# Tuning a nanobody against the sulfurtransferase GlpE

The target was the thiosulfate sulfurtransferase GlpE from Mycobacteriales: MSRIDRILDAARSRYRRLPADEVPEALRRGAVLVDIRPQAQRAREGEVPGALVIERNVLEWRCDPTSDARLPQAVDDDVEWVILCSEGYTSSLAAAVLLDLGLHRATDVIGGYHALQAAVLLAELEPLGRC

The starting binder was a nanobody (VHH): EVQLVESGGGLVQPGGSLTLSCAASGSTSNILLTAWYRQAPGKKRELVAGILYDGETKYMDSVKGRFTISRDNAKNSVYLQMNSLRAEDTAVYYCAAYAVGPGPGGGLIEYWGQGTLVTVSS

Structure prediction before any mutation:
């Protein structure tokens, strides 16, 4: 096991990760979906409608309700931050850092953007079969 | 990298049953979706059924109620139980897996098995 894999496993042990199919319900309950991908990755892979874009380099300062650099969504420690990256790796490290800040509802999306992509591929069975 | 091996195909009478297996090896913990496709001679390949990593399943309309997709994580295998088989189910069945790489940067990667023939005939 690599050192980074061990750190990743430790990060993921601290919270419950969200499957992609649970993201819509999380949004209904008021979660903030955050896309931390750089602009070049979003351009190449696709945008996620409804996601707040906060690139990884500044994430902590934007989400910390005590930071002068916070975004309006960073109202208190009870905000449910749902972190999304491309494959669900760096998002787990990011979620763990937000937990360290006291943002106890931080989590990430298993498989990231590509899990959303896989769910769309599977959903085509129903729409295509009806047409 | 992921390798897929299908098995369980064969000749069966109409109304009969078969179970197809798709055994995965390699970096299998990174699979987000496993799906069965089929292709009859002269026809387009069609998506038959799929199972997401969290257990959600979907089926094409013509197989709902007859086919069941399932997964055994301990064996790294996905199964397609096919009941009440009909002549129109005759095809080569392919297992496909959609996965992320073992680390960031690989995108969504598609892997295919070699296929297993199912013939439904009297």
């Amino acid at each position: 096991m690599s050192r980074i894999d061990r750190i990743l496993d430790a990060a993921r042990s601290r919270y419950r990760r969200l499957p992609a199919d649970e993201v819509p319900e999380a949004l209904r309950r008021g979660a903030v979906l955050v896309d931390i991908r750089p602009q070049a990755q979003r351009a190449r892979e696709g945008e996620v409608p409804g996601a707040l874009v906060i690139e990884r380099n500044v994430l902590e300062w934007r989400c910390d309700p005590t930071s002068d650099a916070r975004l309006p969504q960073a109202v208190d420690d009870d905000v449910e931050w749902v972190i999304l990256c491309s494959e669900g790796y760096t998002s787990s490290l990011a979620a763990a850092v937000l937990l360290d800040l006291g943002l106890h509802r931080a989590t990430d999306v298993i498989g990231g953007y590509h899990a959303l992509q896989a769910a769309v591929l599977l959903a085509e069975l129903e729409p295509l079969g009806r047409c | 990298e992921v390798q897929l091996v299908e098995s369980g195909g064969g000749l069966v009478q109409p109304g009969g049953s078969l179970t197809l297996s798709c055994a995965a090896s390699g970096s299998t913990s990174n699979i987000l979706l496993t799906a069965w496709y089929r292709q009859a001679p002269g026809k387009k390949r069609e998506l038959v059924a799929g199972i997401l990593y969290d257990g959600e399943t979907k089926y094409m309309d013509s197989v709902k109620g007859r086919f069941t997709i399932s997964r055994d994580n301990a064996k790294n295998s996905v199964y397609l139980q096919m009941n009440s088989l009909r002549a129109e189910d005759t095809a080569v069945y392919y297992c496909a897996a959609y996965a992320v790489g073992p680390g960031p940067g690989g995108g969504l990667i598609e892997y295919w098995g070699q296929g297993t023939l199912v013939t439904v005939s009297s």

The site centred on a helical, largely nonpolar stretch of the target that included H114, A115, A118, A119, L121, L122 and L125. It was bordered by target P19, A20 and D21, and by a loop carrying E87. The nanobody's binding loops, CDR1, CDR2 and CDR3, all met the helical stretch, with CDR2 also reaching target D21 and CDR3 reaching target E87 and Y89.

Residues are numbered sequentially along each chain, without an antibody numbering scheme. All structures and binding outcomes here were computed, and none was measured in an experiment. Each step was made on the best variant so far, called the working design, and compared with it.

## Step 1. Binder positions 30 and 33

Changing N to M at position 30 and L to H at position 33 was predicted to weaken binding greatly, and the starting design was retained. In CDR1, N30 had hydrogen-bonded to target Y89, and L33 had rested against target L122. The variant could not be placed reliably on the target. Losing a polar partner or putting a polar ring against leucine could each have been responsible.

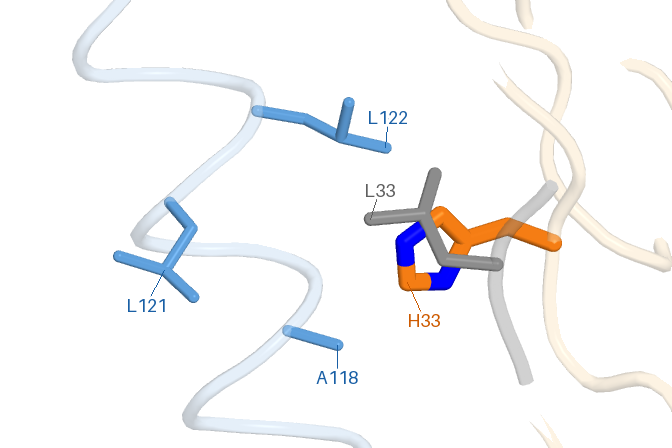
L to H at position 33, with the old side chain in gray, the new one in orange, and target A118, L121 and L122 in blue. These views use one predicted model apiece and draw its polar contacts as dashes; the text counts only contacts that most of the models share.

## Step 2. Binder positions 54 and 56

With D to S at position 54 and E to K at position 56, predicted affinity increased, and both changes were carried forward. The two acidic CDR2 residues had sat close to target D21, itself negatively charged. Afterwards S54 hydrogen-bonded to that aspartate, while binder K56 and L52 lay against it. Relief of charge repulsion was the likely explanation, although this step did not separate the two changes.

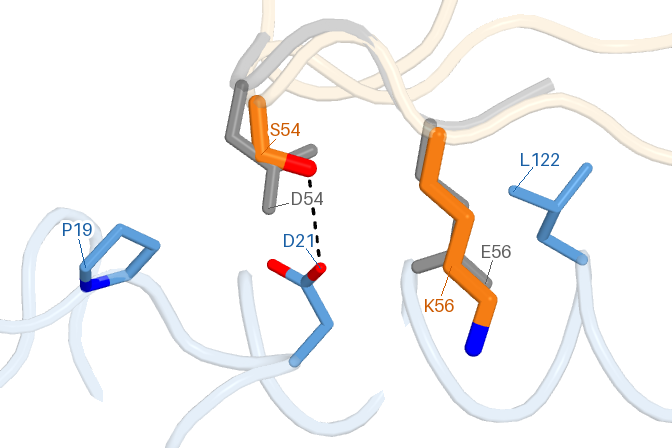
D to S at position 54 and E to K at position 56, beside target P19, D21 and L122.

## Step 3. Binder position 108

The change of L to I at position 108 came out behind in the prediction and was dropped. Both isomers touched target H114 from CDR3, but neighbouring contacts were rearranged: binder L32 traded target H114 for G111, binder L52 traded target A118 for L122, and binder Y53 left target P19. Isoleucine branches closer to the backbone, which may have altered how the loops sat.

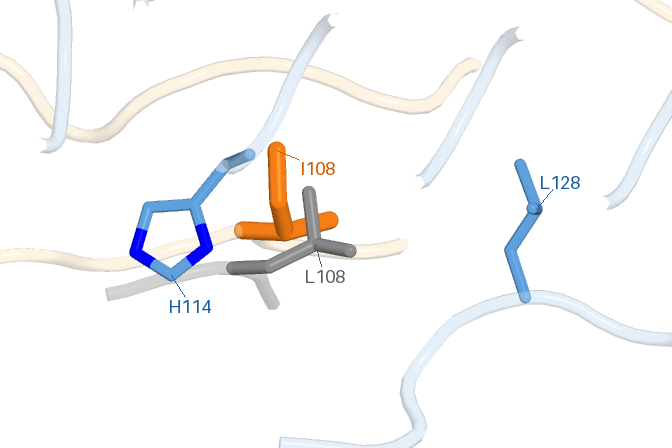
L to I at position 108, with target H114 and L128.

## Step 4. Binder position 100

Changing V to H at position 100 was predicted to strengthen binding, and the variant became the working design. This CDR3 valine had touched target E87 and H114. Histidine kept both contacts, reached target G111 and added a hydrogen bond to H114. A ring able both to pack and to hydrogen-bond apparently suited this polar edge, even though the backbone at binder G101 and P102 lost its hydrogen bonds to target Y89.

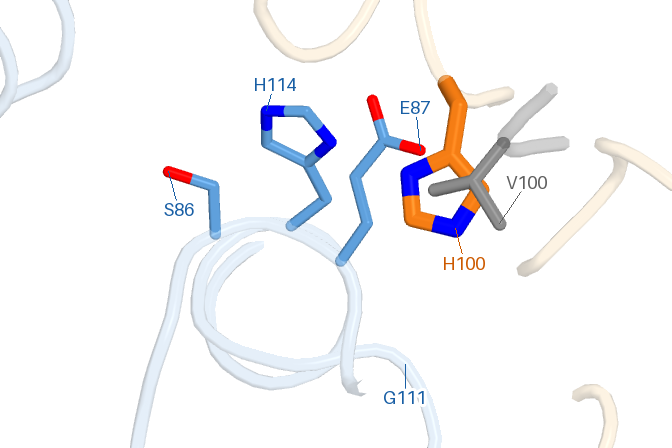
V to H at position 100, among target S86, E87, G111 and H114.

## Step 5. Binder positions 32 and 33

Predicted affinity decreased sharply with L to Y at position 32 and L to A at position 33, so neither was kept. Binder L32 had contacted target H114 and A115, whereas tyrosine met G111 and A115. Binder L33 had spanned target A118, L121 and L122, whereas alanine reached only L122. The nanobody shifted, and its Y53 lost a hydrogen bond to target A20. Added bulk at one position, missing bulk at the next, or both may have spoiled the fit.

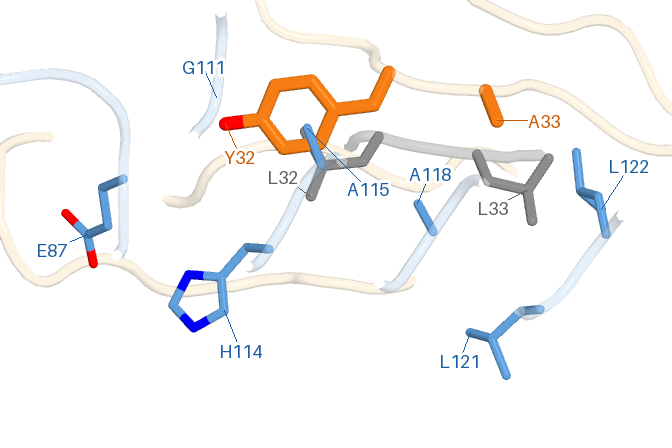
L to Y at position 32 and L to A at position 33, with target residues including H114, A115, A118 and L122.

## Step 6. Binder positions 53 and 100

The pairing of Y to S at position 53 with H to L at position 100 came out far behind in the prediction and was discarded. In CDR2, Y53 had nestled against target A20, I110 and A115 and hydrogen-bonded to the backbones of the first two. Serine made no lasting contact. Binder L100 still touched target E87 and H114 but lacked the hydrogen bond of histidine. Either loss could have contributed.

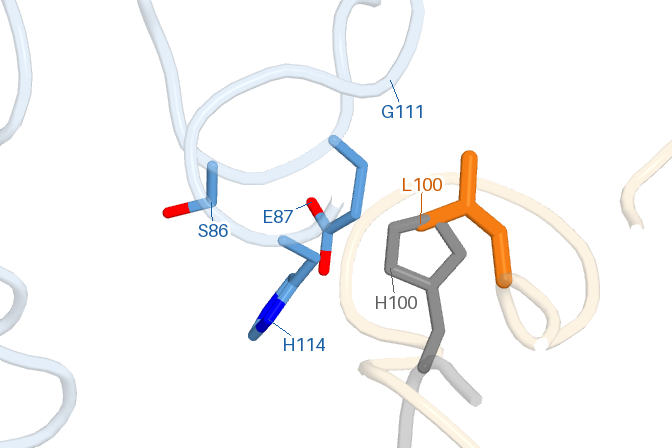
H to L at position 100, with target S86, E87, G111 and H114.

## Step 7. Binder position 58

Changing K to L at position 58 was predicted to weaken binding greatly, and lysine stayed. This CDR2 residue had lain along target L122 and L125 and hydrogen-bonded to the backbone of target A123. Lysine offers a long hydrocarbon stem with a polar tip, and leucine lacks both that reach and that tip. No dependable binding arrangement emerged, so the cause remained uncertain.

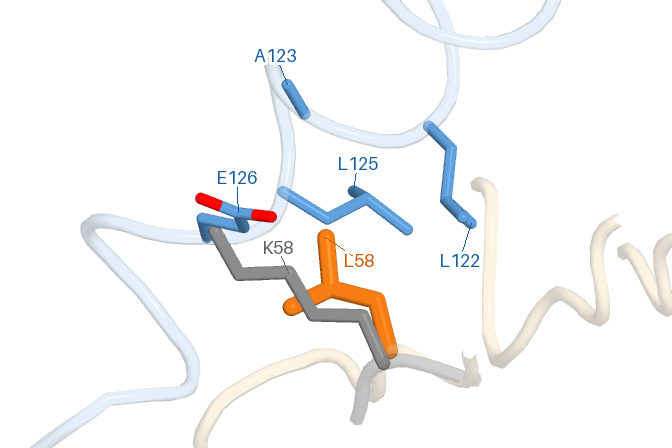
K to L at position 58, near target L122, A123, L125 and E126.

## Step 8. Binder positions 53 and 102

With Y to S at position 53 and P to G at position 102, predicted affinity decreased steeply, and the working design stood. Serine again lost the contacts of tyrosine. Neither residue at position 102 held steadily to the target, but binder H100 lost its hydrogen bond to target H114. Glycine may have loosened CDR3, though its effect could not be separated from that of serine.

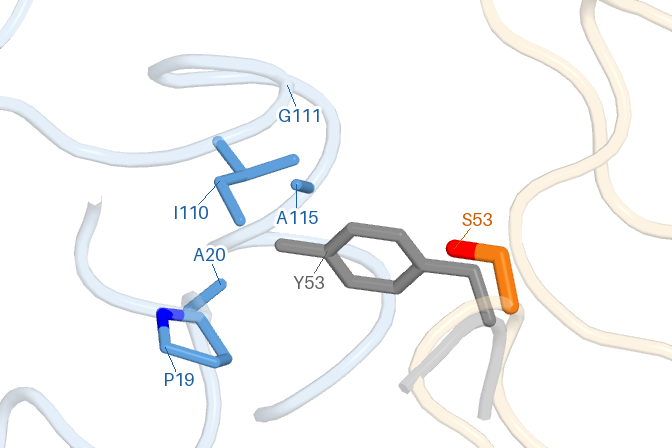
Y to S at position 53, with target P19, A20, I110, G111 and A115.

## Step 9. Binder position 53

The single change of Y to I at position 53 fell far behind in the prediction and was not kept. Isoleucine only grazed target I110, and the hydrogen bonds to the target backbone disappeared. Hydrophobic character alone thus seemed insufficient: this spot probably favored the length, flat ring and hydroxyl of tyrosine.

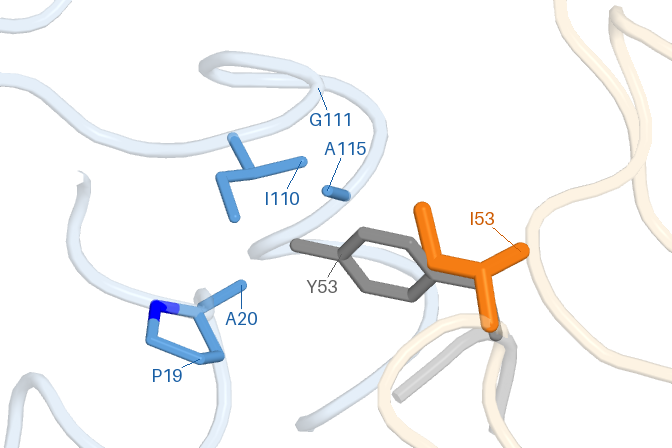
Y to I at position 53, with target P19, A20, I110, G111 and A115.

## Step 10. Binder position 54

Changing S to D at position 54 was predicted to weaken binding greatly, so serine remained. The hydrogen bond to target D21 gave way to a close approach of two negative charges. Because binder K56 was still present, this reversal isolated position 54 and supported the repulsion proposed in step 2.

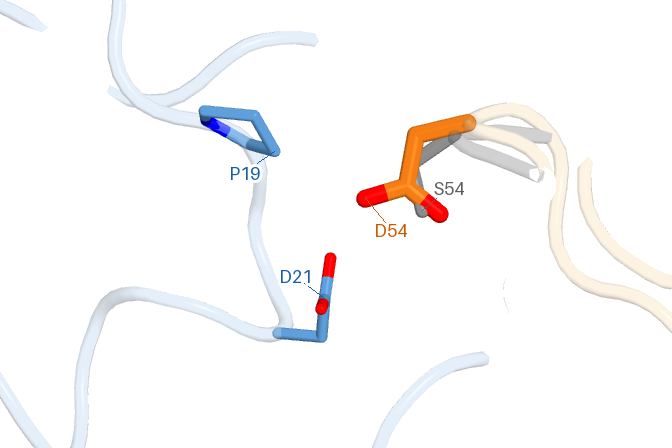
S to D at position 54, beside target P19 and D21.

## Step 11. Binder position 110

Predicted affinity decreased sharply with E to I at position 110, and the change was dropped. Binder E110, in CDR3, had leaned on target L128, and the variant had no trustworthy placement. That contact did not explain the result, since isoleucine would ordinarily suit a leucine neighbour.

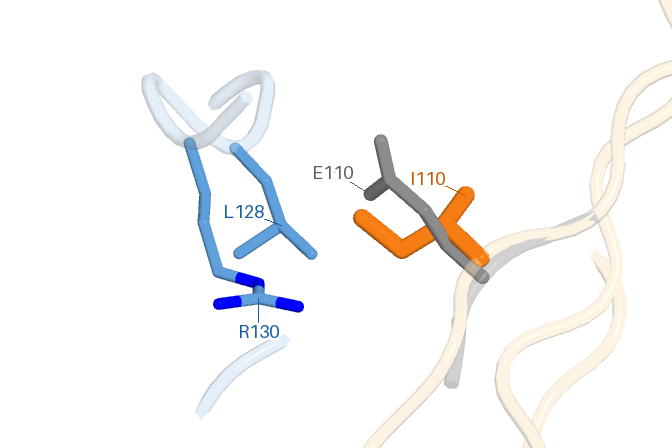
E to I at binder position 110, overlaid on the working design's pose, with target L128 and R130.

## Step 12. Binder positions 58 and 100

Together, K to L at position 58 and H to R at position 100 came out behind in the prediction and were set aside. Binder L58 touched target L122, L125 and E126 but made no hydrogen bond to A123. Binder R100 retained only packing against target H114. Both losses plausibly mattered, but the contacts did not show why the pair fared less badly than the leucine change alone in step 7.

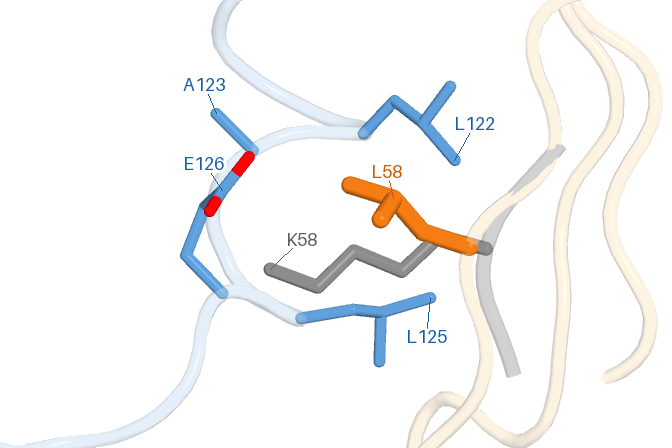
K to L at position 58, with target L122, A123, L125 and E126.

## Step 13. Binder positions 33 and 52

Changing L to W at position 33 and L to Y at position 52 was predicted to weaken binding greatly, and both leucines stayed. Binder L33 had covered target A118, L121 and L122, and binder L52 had met target D21, A118 and A119. The variant found no well-defined position, perhaps because larger rings could not fit against this closely packed helix.

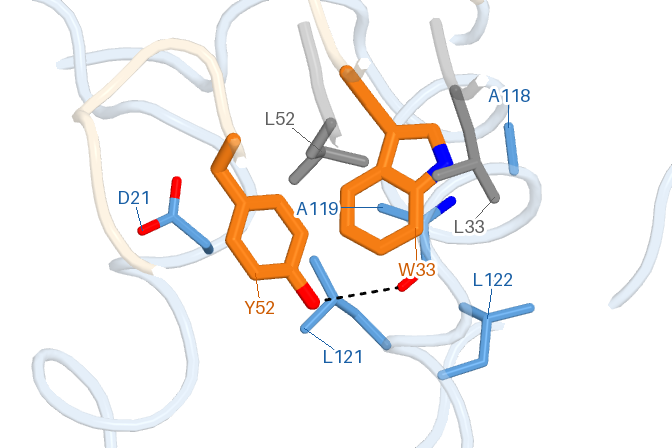
L to W at position 33 and L to Y at position 52, with target D21, A118, A119, L121 and L122.

## Step 14. Binder position 58

With K to W at position 58, predicted affinity decreased, and lysine was again retained. Tryptophan preserved the contacts with target L122 and L125 but not the hydrogen bond to A123. Together with the leucine variants, this suggested that nonpolar packing did not replace the flexibility or charged tip of lysine.

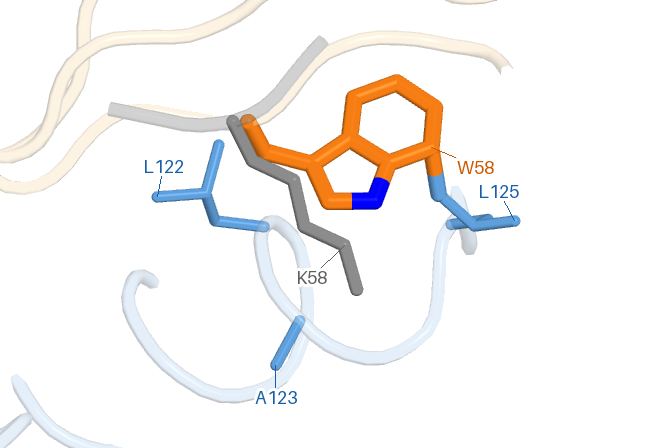
K to W at position 58, against target L122, A123 and L125.

## Step 15. Binder position 33

The change of L to F at position 33 came out far behind in the prediction and was discarded. Leucine had fitted among target A118, L121 and L122, whereas the phenylalanine variant could not be positioned with confidence. Both side chains are hydrophobic, so size or shape was the likely obstacle, in keeping with the paired changes that placed histidine, alanine or tryptophan here.

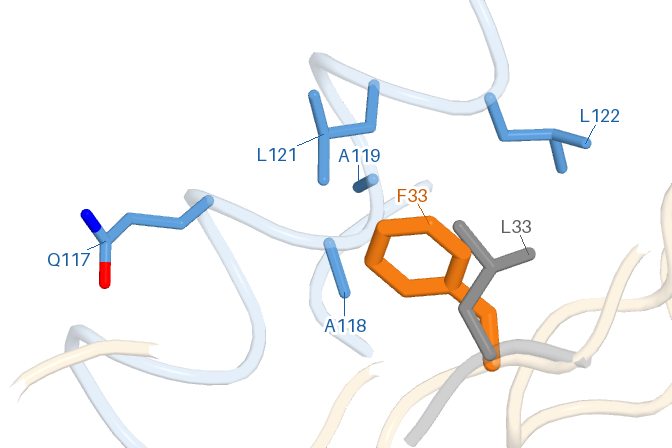
L to F at position 33, overlaid on the working design's pose, with target Q117, A118, A119, L121 and L122.

## Step 16. Binder position 109

Changing I to A at position 109 was predicted to strengthen binding, and alanine entered the working design. Neither side chain made a persistent contact with the target, so the interface offered no direct explanation. A smaller residue might have helped CDR3 settle, but that was conjecture.

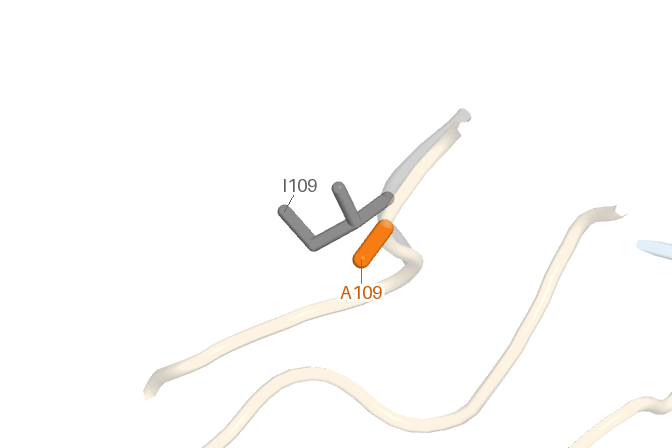
I to A at position 109, with no target residue near enough to be drawn.

## Step 17. Binder positions 52 and 56

Predicted affinity decreased steeply with L to K at position 52 and K to W at position 56, and neither was adopted. Binder L52 had touched target D21, A118 and A119, while binder K56 had bridged target D21 and L122. No reliable complex was obtained. Burying a charge against the alanines, or putting a bulky ring beside the aspartate, could have been the cause.

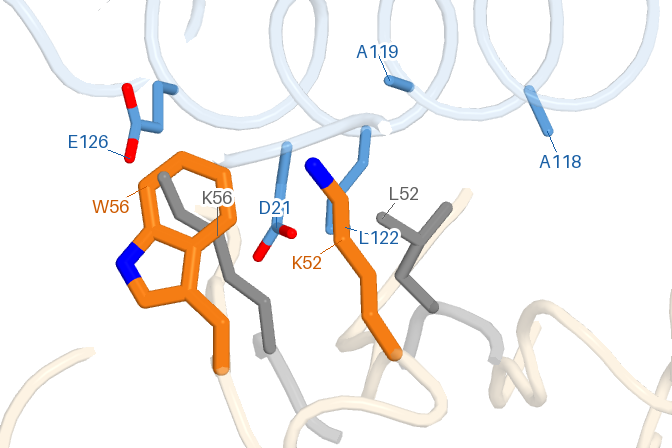
L to K at position 52 and K to W at position 56, with target D21, A118, A119, L122 and E126.

## Step 18. Binder positions 32 and 59

Combining L to F at position 32 with Y to F at position 59 was predicted to weaken binding greatly, leaving the working design unchanged. Binder L32 had sat against target H114 and A115, while binder Y59 had only brushed target L125. The variant's placement was uncertain. Crowding at position 32 would agree with step 5, but neither step tested that position alone.

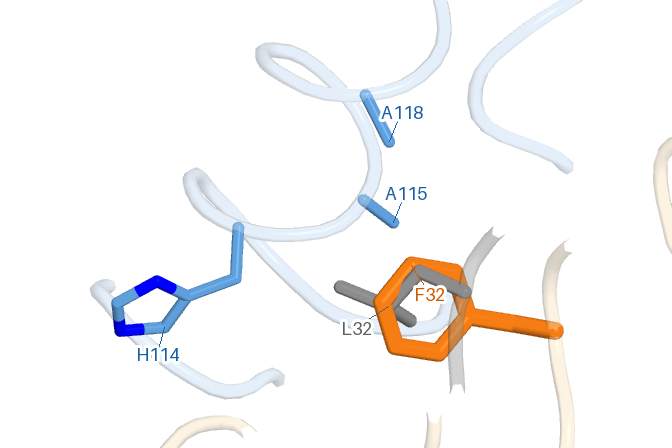
L to F at position 32, with target H114, A115 and A118.

## The resulting design

The best design overall came from step 16 and was far ahead of the start in the prediction. It carried D to S at position 54, E to K at position 56, V to H at position 100 and I to A at position 109.

Its sequence was: EVQLVESGGGLVQPGGSLTLSCAASGSTSNILLTAWYRQAPGKKRELVAGILYSGKTKYMDSVKGRFTISRDNAKNSVYLQMNSLRAEDTAVYYCAAYAHGPGPGGGLAEYWGQGTLVTVSS

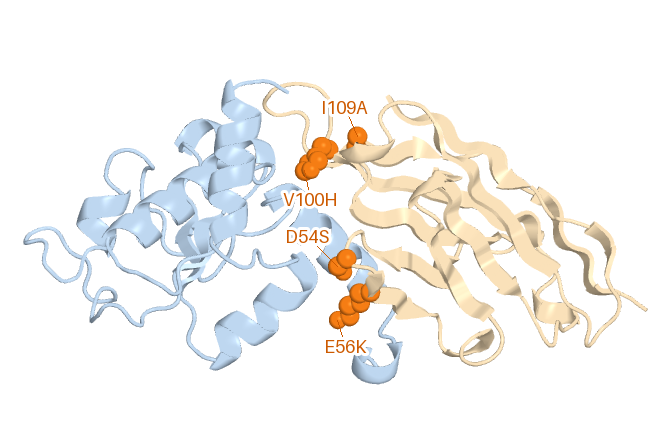
The whole final complex, with the target in pale blue, the binder in pale orange and the side chains that differ from the start as orange spheres.

## What this target wants from a binder

Against the target's helical stretch from H114 to L122, the predictions favored leucines at binder positions 32, 33, 52 and 108. Binder L47 and Y98, which were never varied, extended this nonpolar contact to target L125 and L121, respectively.

Around that core, the predictions favored specific polar side chains on the binder: tyrosine at 53 to reach the backbone of target A20 and I110, serine at 54 with lysine at 56 beside target D21, and histidine at 100 to hydrogen-bond with target H114. Lysine was preferred at binder position 58, along target L122 and L125, although its hydrogen bond to target A123 was not evident in the final complex. Binder A109 and E110 were favored for reasons the contacts left open.

The predictions argued against negative charge beside target D21, against shortening binder Y53, and against nonpolar replacements for binder K58 or E110. Every variant with an aromatic ring at binder position 32, 33 or 52 also fell far behind, though only position 33 was tested alone. On this surface, matching shape and charge appeared to count for more than adding hydrophobic bulk.